Side-chain replacements in a minibinder against a putative endonuclease

The target is a putative endonuclease from Bacteroidota.

Target sequence: MYFVYIIFSTSHHRYYIGQTQDFDDRIIRHNSGYEKSTFPYRPWVLKCLITKTSRSEAMLLEKKLKNLNKQRLEMFIEKYGGRDEA

Starting minibinder sequence: SKKPRKILVATNGDMPDYIWDADADDEDEEDASPTTRIINSLLDAAARGDVAAARALRLMMLGDPQ

The two are predicted to dock like this:
Amino acid sequence: MYFVYIIFSTSHHRYYIGQTQDFDDRIIRHNSGYEKSTFPYRPWVLKCLITKTSRSEAMLLEKKLKNLNKQRLEMFIEKYGGRDEA
Amino acid sequence: SKKPRKILVATNGDMPDYIWDADADDEDEEDASPTTRIINSLLDAAARGDVAAARALRLMMLGDPQ
């Protein structure tokens, strides 16, 4: 399974979009300083997690999301945001 | 505002890595690709309660989960 995710920096108000085969490991790496690009903006929290069965479909979704501006990305999260429990 | 909306932080093959600034103002969407313009239009229609648009957007972005 391939996971496309949107994460948010609560302290710096930043979004990041990525893909992984193991999200539980990847979010720990983002928050532990093993990811150079996202290290300055820790901590990161999940806003949207989408599962794809093929890498090519995951890459296509990742690309579509990365082409959205901030407002459109936020609209997508509002409509399809994952794993948030009230 | 002069804050950049997206900052390129790396390139992994053909997939750029960006950081989005959630506090920055968005630029005009006139230069969006045809695919992105369709997605933006479907997002607008879905937000207005257009059920067909919401279904089309879900299929386009998420696929049929069944």
């Amino acid at each position: 399974m391939y996971f496309v995710y949107i994460i948010f920096s609560t302290s710096h108000h930043r979004y990041y979009i990525g893909q992984t085969q193991d999200f539980d490991d990847r979010i720990i790496r983002h928050n532990s300083g093993y990811e150079k690009s996202t290290f300055p903006y820790r901590p990161w929290v999940l806003k949207c997690l989408i599962t794809k069965t093929s890498r090519s479909e995951a890459m296509l979704l990742e690309k579509k999301l990365k082409n959205l501006n901030k407002q459109r990305l936020e609209m997508f999260i509002e409509k399809y945001g994952g794993r948030d429990e009230a | 505002s002069k804050k950049p909306r997206k900052i390129l932080v790396a390139t992994n093959g053909d997939m750029p890595d960006y950081i989005w600034d959630a506090d920055a103002d968005d630029e005009d969407e006139e230069d969006a690709s045809p695919t992105t313009r369709i997605i933006n239009s479907l997002l607008d229609a879905a937000a207005r309660g257009d059920v067909a648009a919401a279904r089309a957007l879900r299929l386009m972005m998420l696929g049929d989960p069944q």

All structures and effects on binding described here come from computation rather than measurement.

1. The predicted affinity of L43→A + A47→M shows a large decline from the reference, meaning the best design so far, here the starting binder. Binder L43, in the first helix, packs against target R72, M75 and F76, while binder A47 only grazes target M75. The variant cannot be placed reliably on the target. Shortening the leucine plausibly empties a hydrophobic contact, although crowding by the methionine could also contribute.

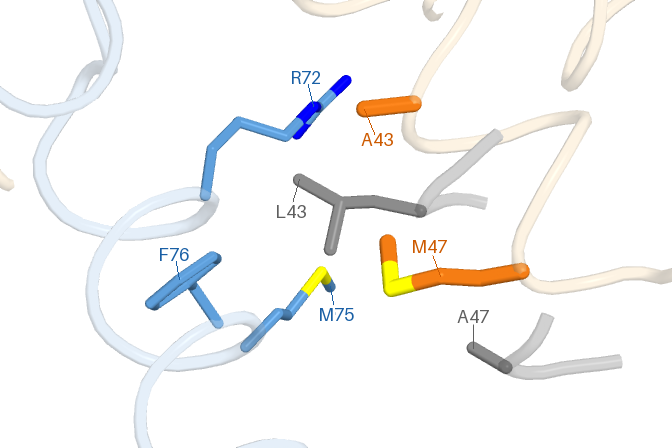
L43→A + A47→M beside target R72, M75 and F76, with old side chains gray, new ones orange and target residues blue. These views use one predicted model apiece and draw its polar contacts as dashes; only those that persist from model to model count as bonds in the text.

2. The computed binding outcome for D17→Y + L57→M, compared with the reference, is a large loss. Binder D17, in the second strand, hydrogen-bonds to target Y16 and forms a salt bridge with target K66; binder L57, in the second helix, rests against target Y80. No dependable pose emerges for the variant. Tyrosine cannot preserve the charge pair, which offers one possible explanation.

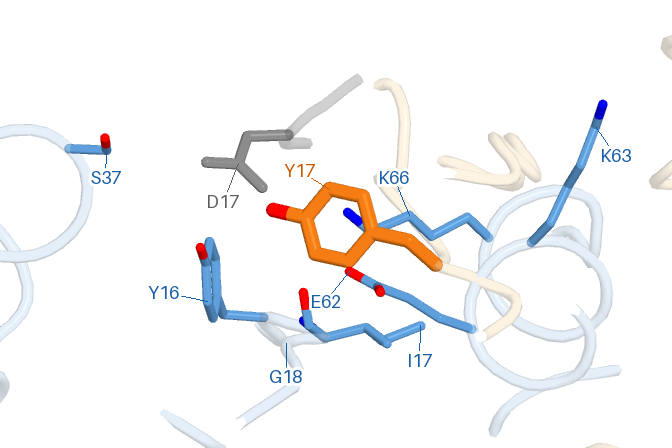
D17→Y, overlaid on the earlier pose, near target Y16, E62 and K66.

3. The R5→A + T35→E variant is expected to gain affinity, and it becomes the reference. Binder T35, in the first helix, has no stable partner, whereas the longer, negatively charged glutamate lies against target K64 and forms a salt bridge. Binder loop position 5 merely trades a marginal contact with target N69 for one with K70. The salt bridge is the likelier cause, though it is not tested alone, and the backbone of binder A22 also gains a hydrogen bond to target K70.

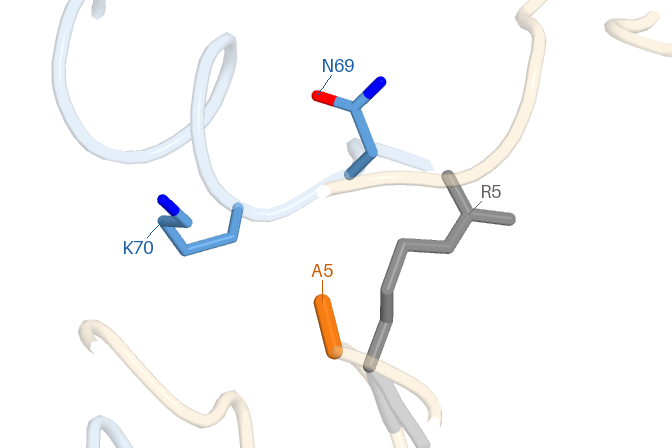
R5→A beside target N69 and K70.

4. Carrying D26→Y + I39→S, the binder is predicted to be severely impaired relative to the reference. Its loop residue D26 hydrogen-bonds to the backbone of target K70 and Q71, a role suited to a small carboxylate; tyrosine only brushes Q71. In the first helix, serine loses the packing that binder I39 makes against target K64. Either loss could account for the decline.

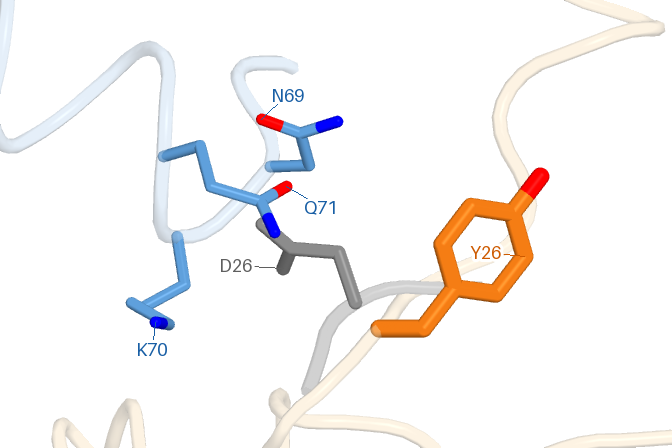
D26→Y beside target N69, K70 and Q71.

5. The modelled affinity of A22→P + E29→A is compromised relative to the reference. Binder loop residue A22 makes a backbone-to-backbone hydrogen bond with target H13, which disappears with proline, a residue lacking an amide hydrogen. Alanine at binder loop position 29 gives up a hydrogen bond to target N69 and a salt bridge with target R72. Binder E27 and D28 form new bonds to N69, apparently without compensating fully.

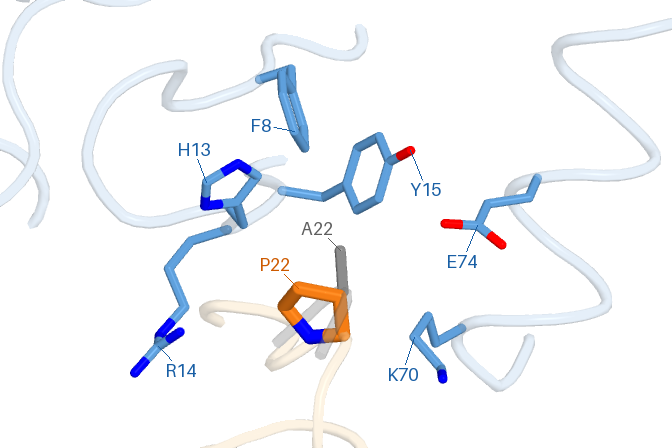
A22→P near target H13, R14, Y15 and K70.

6. Set against the reference, D44→E + A54→G is predicted to be about equivalent, and it is not carried forward. Glutamate in the binder's first helix keeps the salt bridge with target R72 and adds packing against R72 and M75, although binder N40 loses its bond to that arginine. Binder position 54, in the second helix, bonds to target Y80 through its backbone, which glycine can also do. Preserving both interactions probably explains the tolerance.

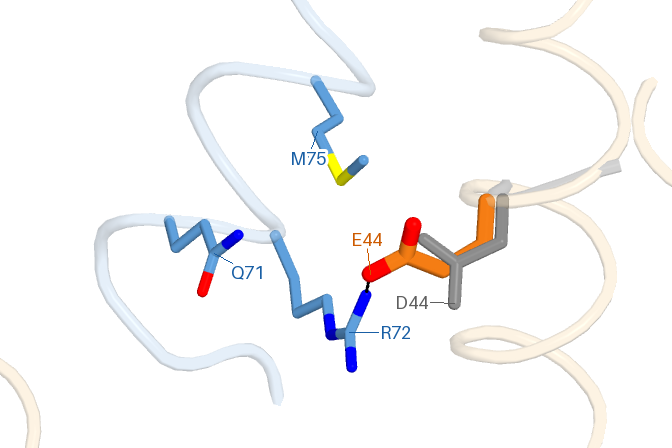
D44→E beside target Q71, R72 and M75.

7. For E35→D + N40→Q, the affinity prediction is a decline from the reference. Aspartate retains the charge of binder E35 but is one methylene shorter, and it loses both packing and salt bridge with target K64, suggesting that reach matters here. Along the same helix, binder Q40 still lies against target R72 but lacks the backbone hydrogen bond made by N40.

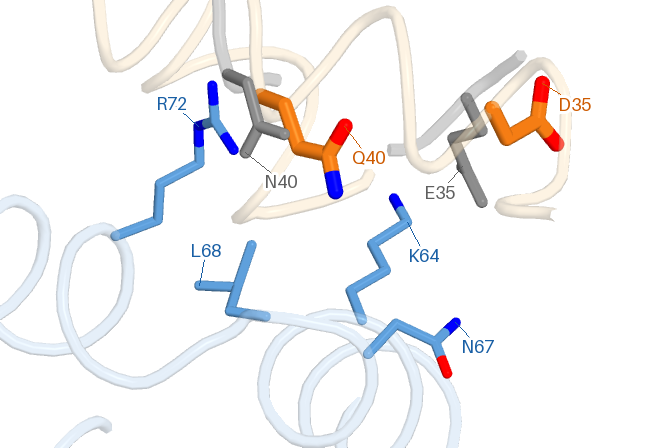
E35→D + N40→Q near target K64, N67, L68 and R72.

8. The predicted binding outcome for N12→K + W20→Y is a gain, making this variant the new reference. In the binder's second strand, tyrosine keeps tryptophan's backbone pairing with target Y15 and its packing against target Y15, I17, K70 and L73. It hydrogen-bonds to the backbone of both target K66 and L68, where tryptophan bonds only to L68. In the first strand, binder K12 makes only glancing contact with target Y16, where N12 has no lasting partner. This points to the phenol as the more likely contributor, without isolating it.

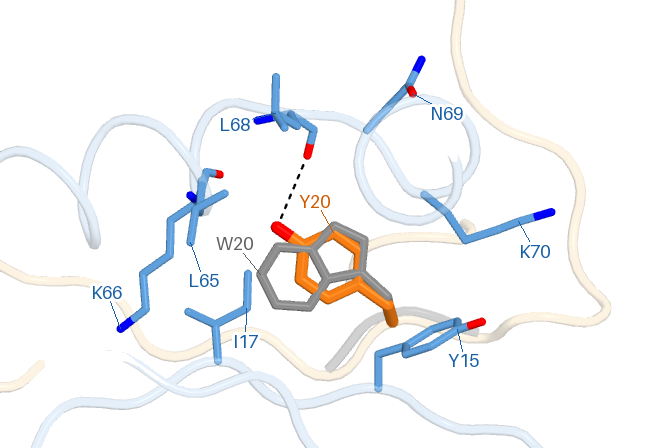
W20→Y among target Y15, I17, K66 and L68.

9. The M15→T + L43→F variant is expected to lose much of the reference's affinity. Binder M15, in the second strand, stretches across target M59, E62, K63 and K66, while the short threonine scarcely reaches E62 and K66. Binder F43 retains the leucine's partners and adds target L68, but binder E29 loses its bonds to target N69 and R72. Lost methionine packing, disturbance by the larger ring, or both may be responsible.

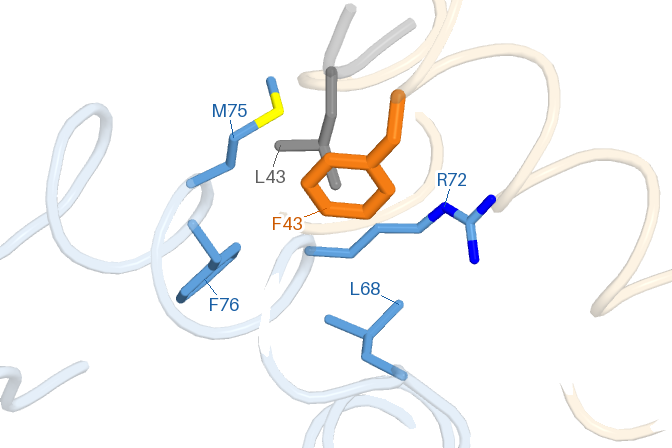
L43→F among target L68, R72, M75 and F76.

10. With D44→Y + R58→M, the binder is greatly impaired in modelled binding relative to the reference. Binder D44 pairs with the charge of target R72, and binder R58, in the second helix, engages target Y80 through packing and a backbone hydrogen bond. The variant's placement is too uncertain to assign contacts. Since glutamate is tolerated at position 44, removal of the negative charge is a reasonable suspect.

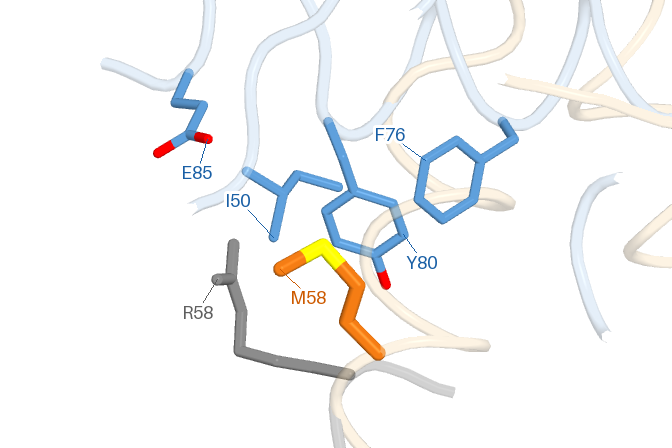
R58→M, overlaid on the earlier pose, near target I50, F76 and Y80.

11. Predicted affinity for Y18→D + L43→Q is heavily compromised compared with the reference. Binder Y18, in the second strand, leans on target K66, and binder L43 covers target R72, M75 and F76. No trustworthy arrangement of the complex is found. Both replacements put more polar groups at packing positions, where the cost of shedding water may go unrepaid.

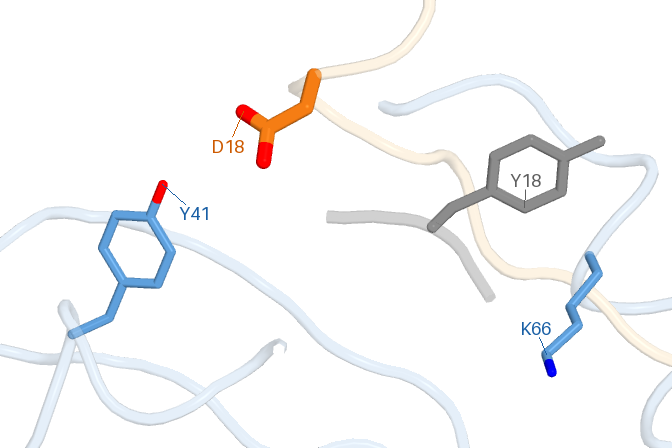
Y18→D, overlaid on the earlier pose, near target Y41 and K66.

12. Against the reference, V9→T + A22→L is computed to bind far worse. Threonine in the binder's first strand loses valine's contact with target S37. Binder L22 still touches target Y15 and K70, but its backbone bonds to target H13 and K70 are gone and the binder shifts. The larger side chain may hold the loop too far away for backbone pairing.

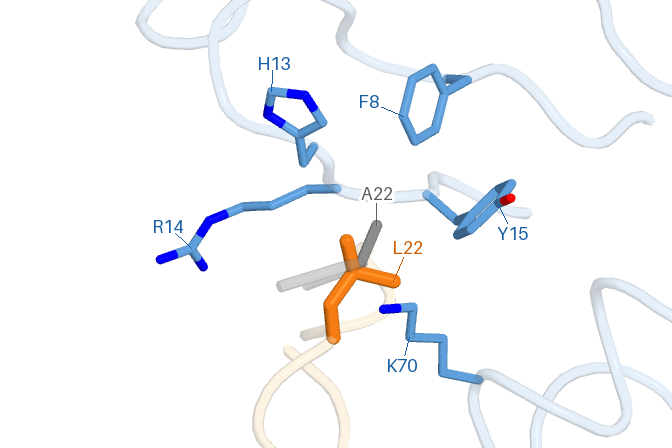
A22→L near target H13, Y15 and K70, with the old binder overlaid on the new pose.

13. The affinity expected for I19→L + A24→L represents a steep decline from the reference. Binder I19, in the second strand, contacts target R14, Y16, Y41 and W44; leucine keeps only Y16 and Y41. Binder loop position 24 loses its backbone bond to target K70, and the binder changes position. Isoleucine's β-branched shape may suit this strand and surface better, though the added bulk in the loop could matter as much.

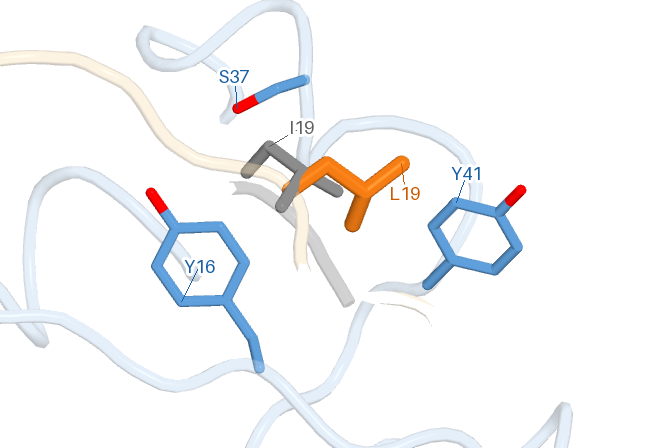
I19→L near target Y16, S37 and Y41, with the old binder overlaid on the new pose.

14. The modelled binding outcome for P16→N + A22→V is a large loss relative to the reference. The backbone of binder P16, in the second strand, bonds to target K66, and binder A22 sits against target H13 and Y15. Neither new residue holds a persistent contact, and binder M15 loses target M59 and E62. Lost proline rigidity or crowding at position 22 may unsettle this whole segment.

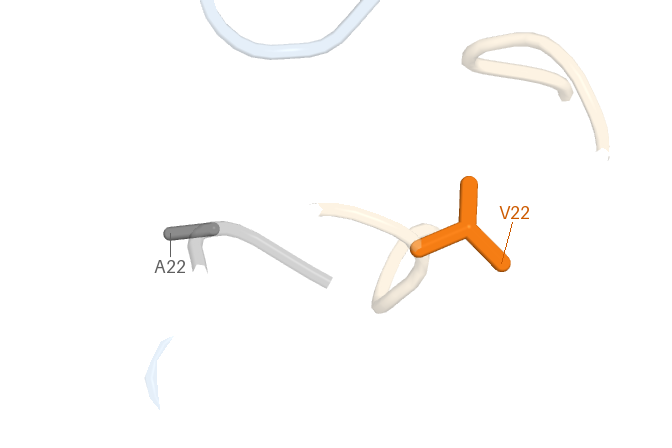
A22→V, with the old binder overlaid on the new pose and no target residue close enough to draw.

15. The Y20→T + I39→Q variant is predicted to lose considerable affinity relative to the reference. Binder Y20 combines packing with hydrogen bonds to the backbone of target K66 and L68, while binder I39 lies along target K64. The variant yields no reliable pose. Threonine is probably too short to substitute for the phenol, and glutamine, like serine earlier, makes position 39 polar.

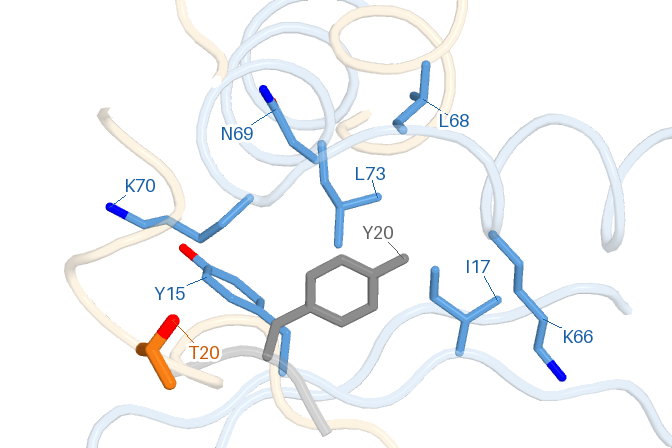
Y20→T, overlaid on the earlier pose, among target Y15, I17, K66 and L73.

16. Bearing K6→D + A22→Q, the binder is expected to be strongly impaired relative to the reference. Binder K6, in the first strand, donates hydrogen bonds to the backbone of target K66 and L68, which a carboxylate cannot do. Binder Q22 contacts target R14 and K70 but, like every other replacement of A22, loses the backbone pairing with target H13. Both changes plausibly contribute.

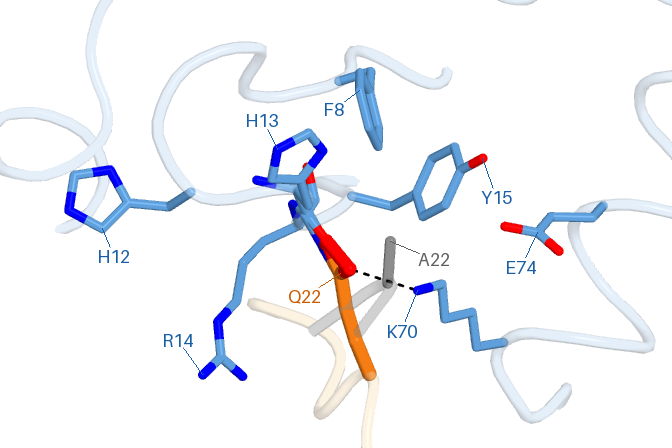
A22→Q near target H13, R14, Y15 and K70.

The best design overall is variant 8, which carries R5→A + N12→K + W20→Y + T35→E. It is predicted to bind far better than the starting design, and its interface is modelled with confidence.

Final sequence: SKKPAKILVATKGDMPDYIYDADADDEDEEDASPETRIINSLLDAAARGDVAAARALRLMMLGDPQ

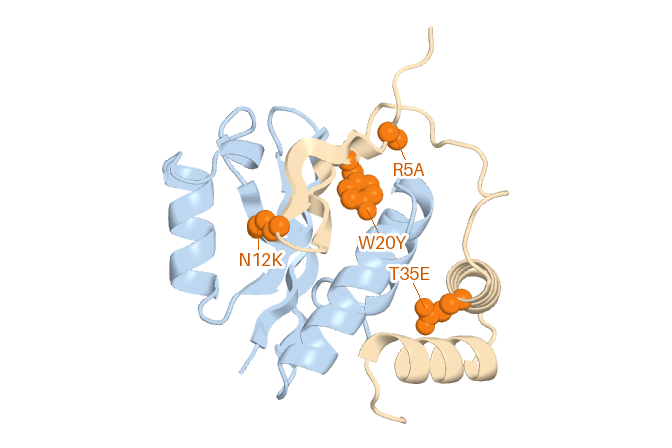
The final complex, with the target pale blue, the binder pale orange and side chains that differ from the start as orange spheres.

The predictions favor a binder whose second strand and following loop pair with the backbone of target Y15 and H13. Along this segment they favor a long, flexible M15 across target M59 to K66, an acidic D17 beside target K66, and a β-branched I19 against target Y16, Y41 and W44. Binder position 20 appears best served by tyrosine, which both packs and donates a hydrogen bond, and position 22 by a small alanine. Binder K6 and D26 supply further bonds to the target backbone.

On the binder's helices, the predictions favor aliphatic I39 against target K64 and L43 against target M75 and F76, with L57, R58 and L62 gathered around target Y80. Acidic residues flank this packing: glutamate at binder position 35 is long enough to reach target K64, while either aspartate or glutamate at 44 pairs with target R72.

Disfavored variants put proline or larger residues at binder position 22, make 39 polar, exchange L43 for a smaller, polar or aromatic residue, shorten 15, 20 or 35 until contacts are lost, or remove paired charges. Because every variant contains two replacements, these preferences for individual positions remain inferences.